The target was small ribosomal subunit protein uS11.

Target sequence: MAKTNNAKTVSTSEKKRKQKKFNIQKAQAHIHASFNNTIITITNEKGEAITWSSGGALGYKGSKKSTPFVAQQAAASCAKILKDYGVQEISIFVKGLGPGREAAIRGIQGTGLAVLSIKDVTSAPHNGCRAPRAPRK

Starting minibinder: SPYEAMLRREIQEGLRRGEELLEEMKEIGAPDSTVARMREIYNSGRNMVEAGEDSLENQLSYVQIVVKQLENVVRLRKAYNASQ

The predicted pose of the binder on its target:
Amino acid sequence: MAKTNNAKTVSTSEKKRKQKKFNIQKAQAHIHASFNNTIITITNEKGEAITWSSGGALGYKGSKKSTPFVAQQAAASCAKILKDYGVQEISIFVKGLGPGREAAIRGIQGTGLAVLSIKDVTSAPHNGCRAPRAPRK
Amino acid sequence: SPYEAMLRREIQEGLRRGEELLEEMKEIGAPDSTVARMREIYNSGRNMVEAGEDSLENQLSYVQIVVKQLENVVRLRKAYNASQ
Repeated sequence: MAKTNNAKTVSTSEKKRKQKKFNIQKAQAHIHASFNNTIITITNEKGEAITWSSGGALGYKGSKKSTPFVAQQAAASCAKILKDYGVQEISIFVKGLGPGREAAIRGIQGTGLAVLSIKDVTSAPHNGCRAPRAPRK
Repeated sequence: SPYEAMLRREIQEGLRRGEELLEEMKEIGAPDSTVARMREIYNSGRNMVEAGEDSLENQLSYVQIVVKQLENVVRLRKAYNASQ
């Protein structure tokens, strides 16, 4: 393992190193919490998906997929992966009123990532049909 | 019942929308790894519906969540592309 990085660049093994692509310092958590499921997708601002989790992805079935306990576990799973990518800061966008909503938020908060914001986007982040100048035709 | 027929129709429309969004991700230049991860999420919704898990309301709710996650990625990618 070269210490200085001035390396001679015979770098095939470095290219096989999984392309963490880049050191991502900021990420976004998109939490959707319905009555029966909580799904969490982690992206950067460029729309690149870094990881995701849900109660089903953790192996839970049926209504257990939406419980607060499972939602917290899904969030913690995502956050651990984020730390492997070097993420330090996260913005949370939450949608839905299911029972896993607050537990997922807290699961992310409890993992040591700095939470920059929490925004509720339940109703209309890209609704489109609210154009103030709706065509009058 | 007419209500259940509506739910089944909305579920199928959501699944079709999800496939369209996955194709759109590729067309707008999302990395292959991103498309693959989002397809995993989509497949979790499709598999729930095909297995008949839970009530129709729960299936629809889950499919709607899947679609919203896909839409978020497409929107973020389009915004990034437009800012370049």

Every structure and binding outcome here was predicted by computation, and none came from an experiment.

## Step 1: Y80→D

We began in the binder's third helix with Y80→D, and predicted affinity fell. An aromatic ring gave way to a short acid, but neither version could be placed reliably on the target, so contacts offered no explanation.

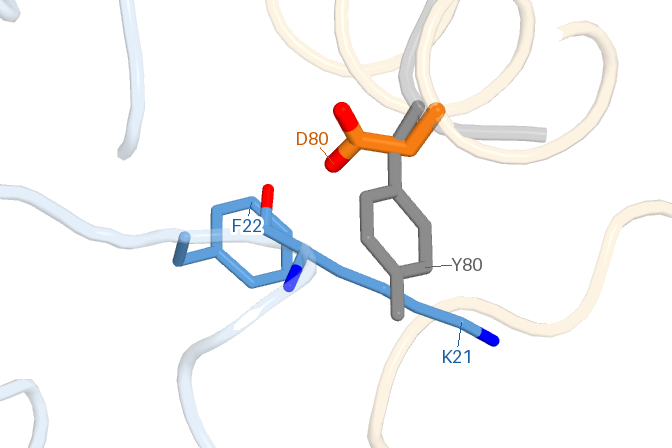
Y80→D, with the old side chain in gray, the new one in orange, and target residues K21 and F22 in blue. The close-ups each come from a single predicted structure, whose polar contacts are dashed; a bond that most other predictions lack is treated as absent in the text.

## Step 2: L76→P

The calculation disfavored L76→P, in the same helix. Proline lacks the backbone hydrogen that a helix relies on and may have distorted this one, though the binding position was uncertain before and after.

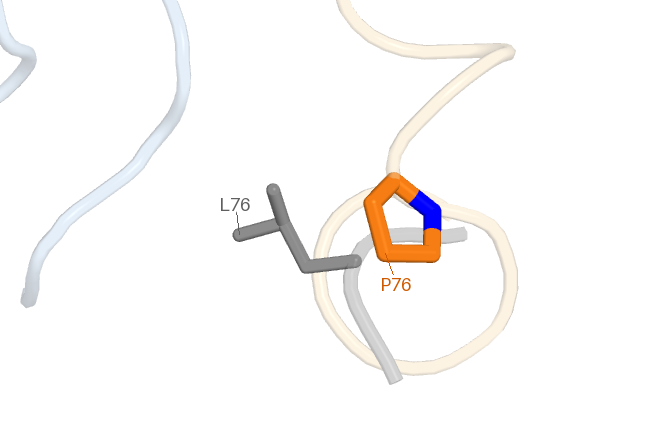
L76→P, with no target residue near enough to draw.

## Step 3: Q69→K

Q69→K, also in helix 3, brought a predicted loss. It replaced a neutral amide with a positive charge, but with no dependable model of the complex, we could not say what that charge met.

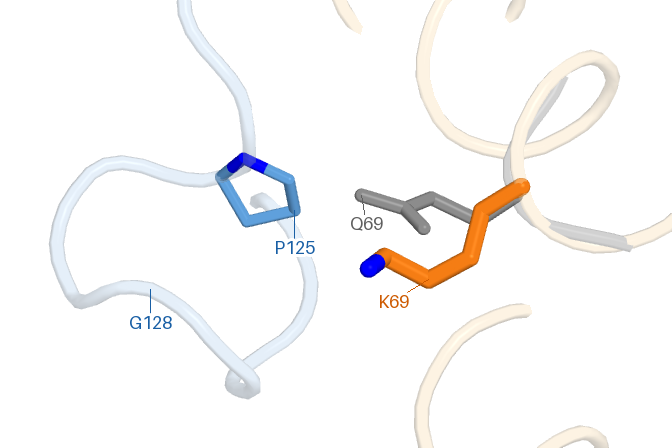
Q69→K, shown with target residues P125 and G128.

## Step 4: N72→H

One turn along, N72→H was expected to reduce affinity. Histidine offered a bulkier polar group than asparagine, but its partners on the target, if any, were unresolved.

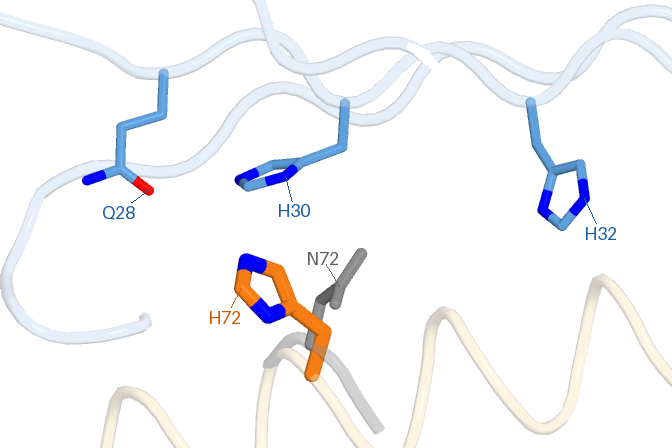
N72→H, with the target's Q28, H30 and H32.

## Step 5: Q69→Y

Back at binder position 69, Q69→Y lowered predicted affinity. Like lysine, the large aromatic side chain left the binder without a clear placement, and the cause of the loss stayed open.

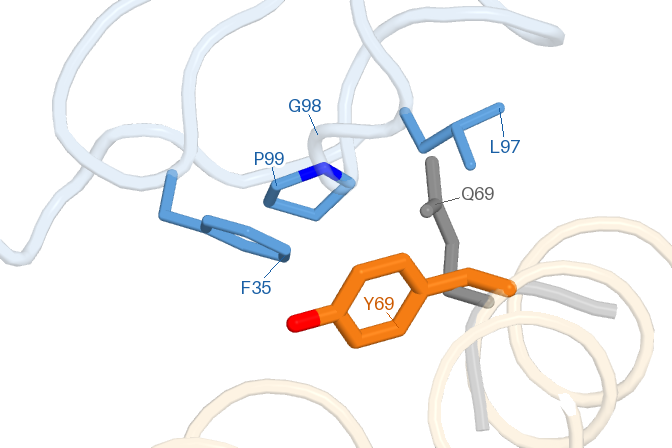
Q69→Y, with target residues F35, L97, G98 and P99.

## Step 6: R77→T

R77→T, late in helix 3, was disfavored by the calculation. Threonine removed a charge and generally suits helices less well than arginine, but no trustworthy contacts supported either explanation. The starting sequence remained the best design so far.

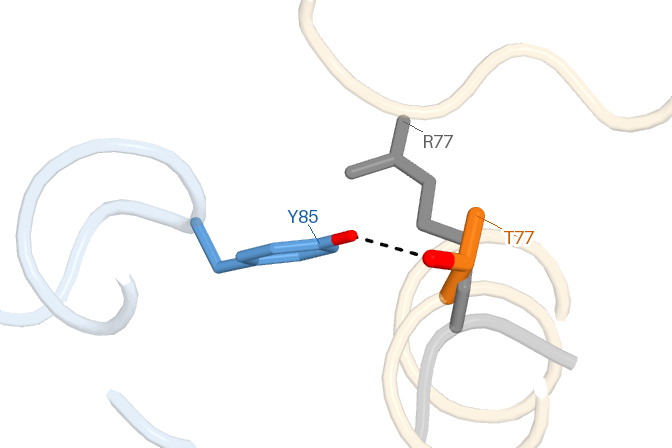
R77→T, shown with the target's Y85.

## Step 7: I41→L

Moving to helix 2, we came to I41→L, and predicted affinity rose sharply. For the first time the binder had a well-defined position, with its L41 resting against the target's W52.

Notice how small the chemical change was. Leucine has the same atoms as isoleucine but branches farther from the backbone, which probably suited the helix, the fit against the tryptophan, or both. This became the best design so far.

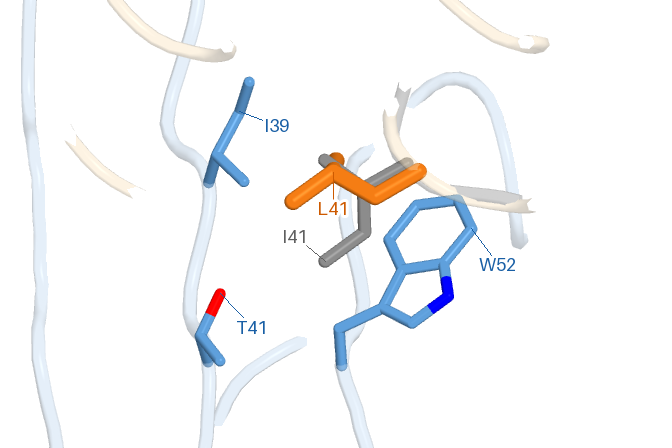
I41→L, with target residues I39, T41 and W52.

## Step 8: Q69→S

Q69→S, made with L41 in place, produced a large predicted loss. The binder's glutamine had hydrogen-bonded to the target's strands, at T41 and at the backbone of H30 and I39. With serine, the binder's placement became uncertain again. Serine was presumably too short to maintain bonds that this version of the binder depended on, and Q69 stayed.

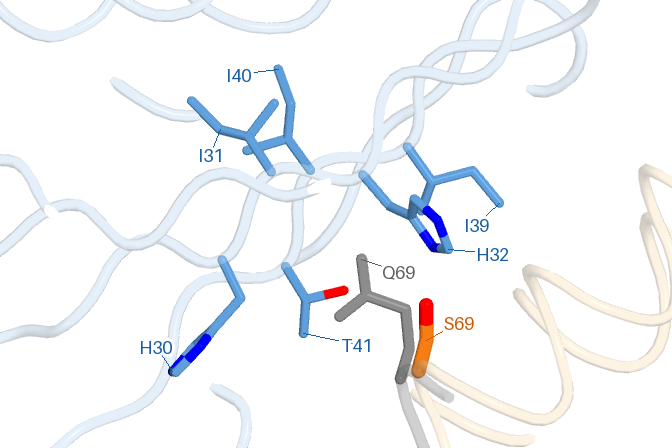
Q69→S, with target residues H30 to H32 and I39 to T41.

## Step 9: N72→D

N72→D was expected to enhance affinity. The asparagine had only grazed the target's H30, whereas aspartate formed a salt bridge with the target's K95. Elsewhere, the binder's K68 no longer sat close to that same positive charge, and its S44 came against the target's W52.

An acid beside a lysine was a plausible source of the gain, and something the histidine tried earlier could not have supplied. D72 was carried forward.

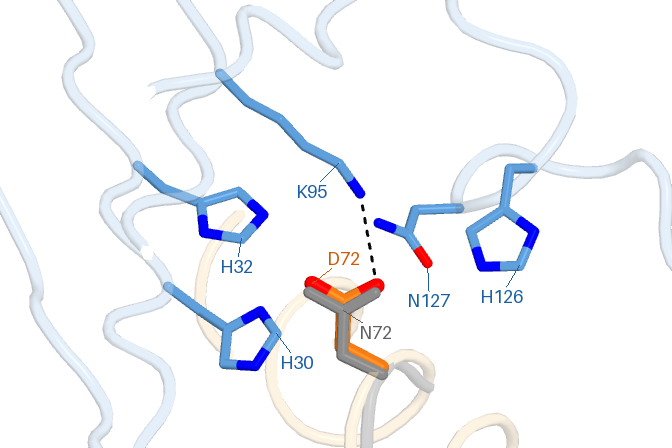
N72→D, with target residues including H30, H32 and K95.

## Step 10: T34→I

With T34→I, early in helix 2, predicted affinity fell steeply. Threonine had nestled against the target's E48 and A49 and hydrogen-bonded to the A49 backbone, while the isoleucine variant could not be positioned with confidence. Isoleucine kept the branched shape but lacked the hydroxyl, suggesting that this target loop needed a small polar partner. T34 was retained.

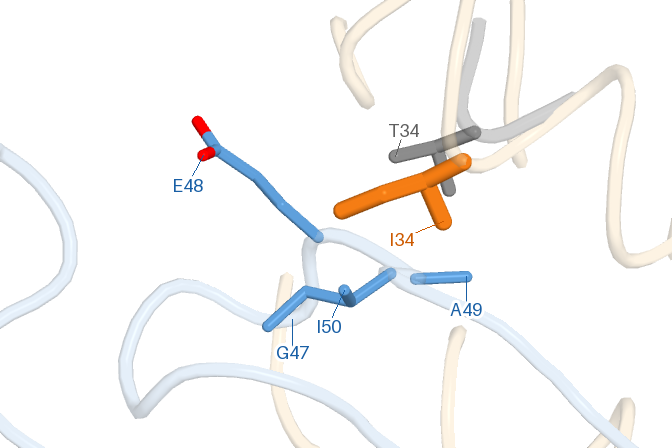
T34→I in superimposed designs, with target residues G47 to I50.

## Step 11: R37→H

A turn farther along helix 2, R37→H gave a predicted loss and was set aside. Both side chains lay against the target's A49 and I50, but arginine had hydrogen-bonded to both backbones, and histidine reached only that of I50. The binder's L76 also lost touch with the target's T43, although its I65 gained contact with the target's S34. The shorter, stiffer ring may simply have fitted this surface less well.

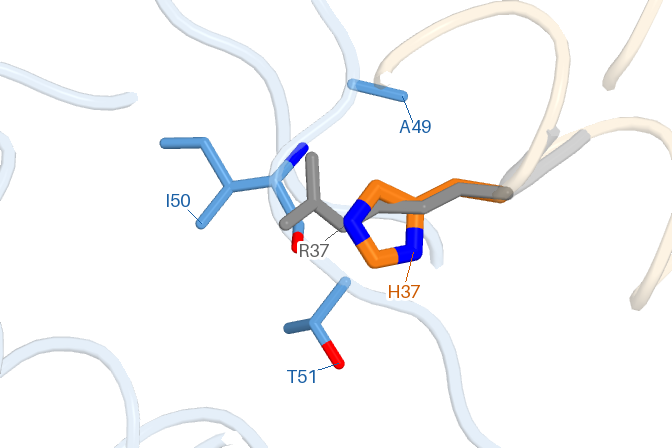
R37→H, with the target's A49, I50 and T51.

## Step 12: E40→F

The calculation strongly disfavored E40→F, in helix 2. Glutamate had leaned on the target's W52, and with phenylalanine there was no longer a reliable binding arrangement. You might have expected two aromatic rings to pair well. Perhaps there was no room for the second, though the contacts did not settle this. E40 stayed.

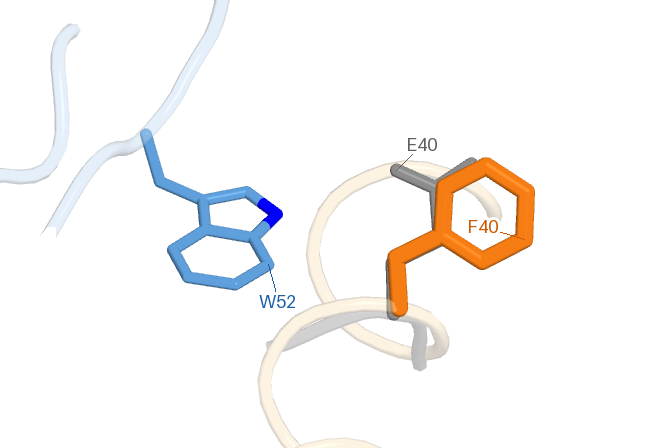
E40→F in superimposed designs, with the target's W52.

## Step 13: R37→I

R37→I raised predicted affinity. The binder gave up this position's hydrogen bonds to the target's A49, I50 and W52, but isoleucine kept the packing against A49 and I50 and extended it to T51.

Taken with the histidine result, this suggested that a well-fitting aliphatic side chain was worth more here than those hydrogen bonds. I37 joined L41 and D72 in the best design so far.

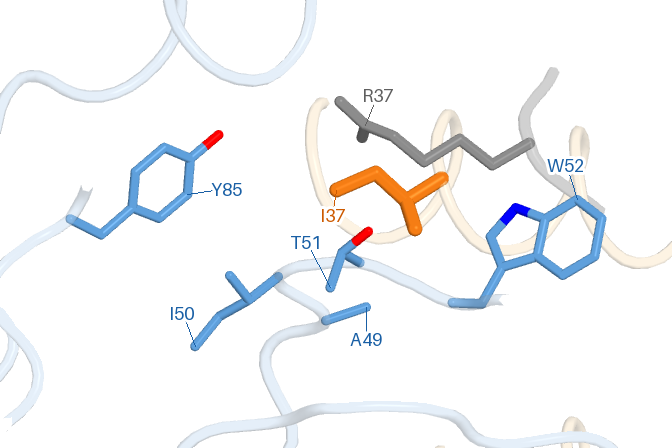
R37→I, with target residues A49 to W52 and Y85.

## Step 14: Q69→S

Q69→S came up again, now alongside I37 and D72, and yielded a predicted gain. Glutamine's hydrogen bonds disappeared, and serine only brushed the target's H32, I39 and T41. Meanwhile, the binder's L41 reached the target's I39, and its D72 exchanged the salt bridge with the target's K95 for a hydrogen bond to H32.

Recall that this same mutation had caused a large predicted loss in step 8. One reading was that, with better support elsewhere, a small residue let the helices settle differently against the strands. Whether I37, D72 or both made that possible was never isolated. S69 was kept.

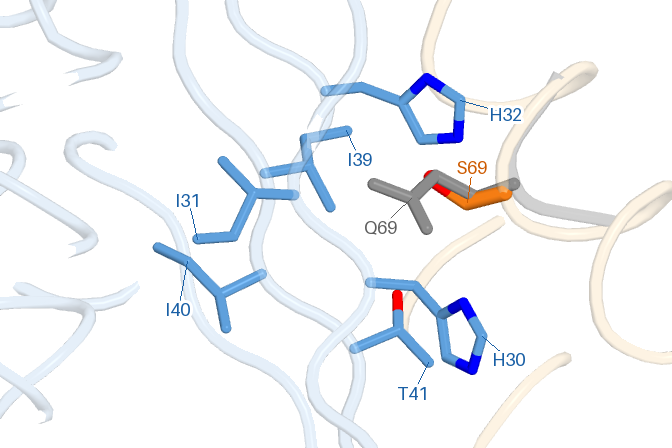
Q69→S, with target residues including H30, H32, I39 and T41.

## Step 15: Y62→S

Y62→S, in helix 3, left predicted affinity about level. Tyrosine had lain against the target's N37 and I39 and hydrogen-bonded to its S54. The new serine and the neighboring binder residue S61 bonded instead to the target's N36, while the binder's E53 lost a salt bridge to the target's K65. These exchanges apparently balanced out, and Y62 remained.

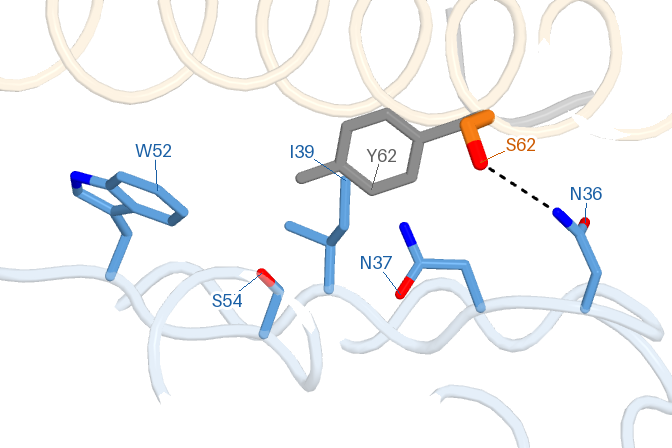
Y62→S, with target residues including N36, N37, I39 and S54.

## Step 16: P31→Q

In the loop before helix 2, P31→Q was neither favored nor disfavored by the calculation. Glutamine preserved proline's contact with the target's E48 and added a hydrogen bond to it. The binder's S61 also gained a bond to the target's N36, but its R77 lost one to the backbone of the target's K46. Surface hydrogen bonds compete with water, which may be why the trade mattered little. The mutation was not kept.

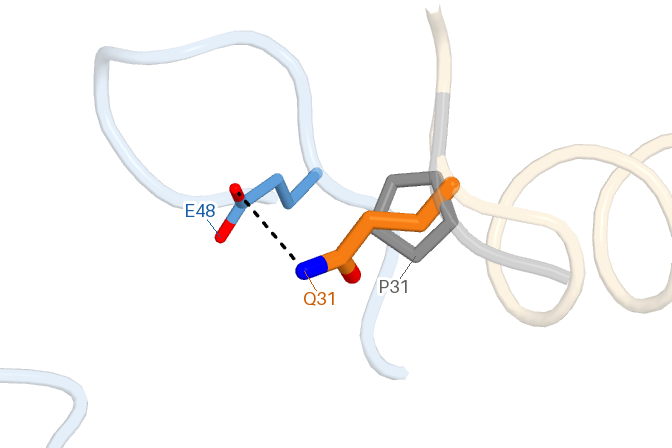
P31→Q, shown with the target's E48.

## Step 17: Y62→F

Predicted affinity was essentially unchanged by Y62→F. Phenylalanine still covered the target's N37 and I39 but had no hydroxyl to offer its S54. As with serine, that bond appeared dispensable, though the best design so far kept its tyrosine.

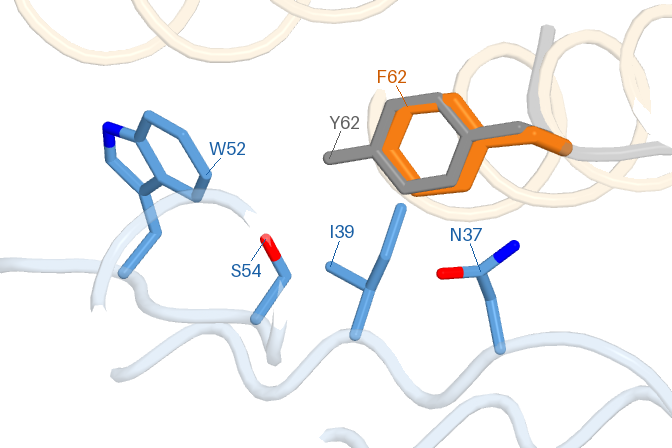
Y62→F, with target residues N37, I39, W52 and S54.

## Step 18: I37→M

I37→M made no appreciable difference to predicted affinity. Methionine touched the target's A49, I50 and T51, as isoleucine had, and stretched on to W52. Either aliphatic side chain seemed to satisfy this patch, and I37 stayed.

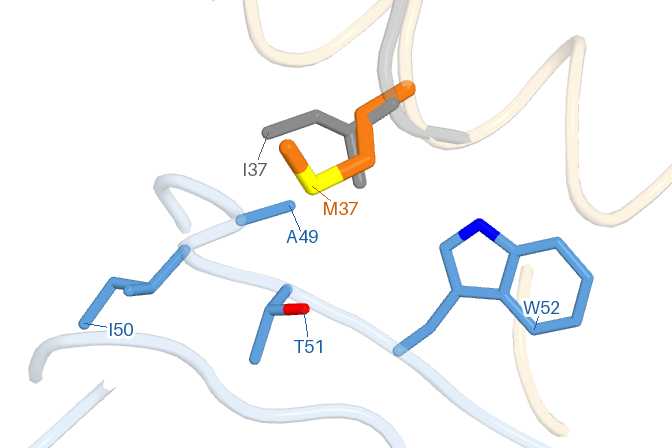
I37→M, with the target's A49, I50, T51 and W52.

## What the predictions favored

The best design overall came from step 14. It carried R37→I, I41→L, Q69→S and N72→D, and was predicted to bind far better than the start, through a confidently modelled interface.

Final sequence: SPYEAMLRREIQEGLRRGEELLEEMKEIGAPDSTVAIMRELYNSGRNMVEAGEDSLENQLSYVQIVVKSLEDVVRLRKAYNASQ

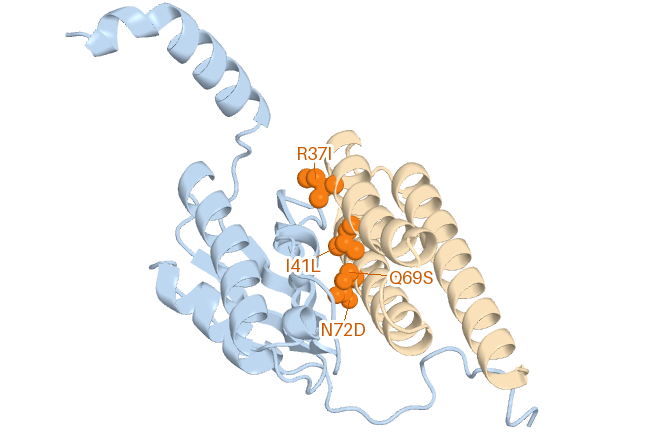
The whole final complex, with the target in pale blue, the binder in pale orange, and side chains that differ from the start as orange spheres.

So what did this target want? Along binder helix 2, the predictions favored aliphatic packing: leucine at 41 against the target's I39 and W52, and isoleucine or methionine at 37 against its A49 to T51. They also favored keeping threonine at 34, bonded to the target's backbone, and glutamate at 40, beside the tryptophan.

Along helix 3, they favored aspartate at 72, within reach of the target's H32 or K95. Binder position 69 depended on context, with glutamine preferred before I37 and D72 were present and serine afterward. Position 62 was tolerant, and loop position 31 accepted proline or glutamine.

The binder substitutions to avoid, according to the calculation, were above all isoleucine at 34 and phenylalanine at 40, followed by histidine at 37. Lysine or tyrosine at 69, histidine at 72, proline at 76, threonine at 77 and aspartate at 80 were also disfavored, though only tested before the binder had a clear placement. In the final model, the binder's L76, R77 and Y80 all met the target's K46 to E48 loop, which gave a further reason to preserve them.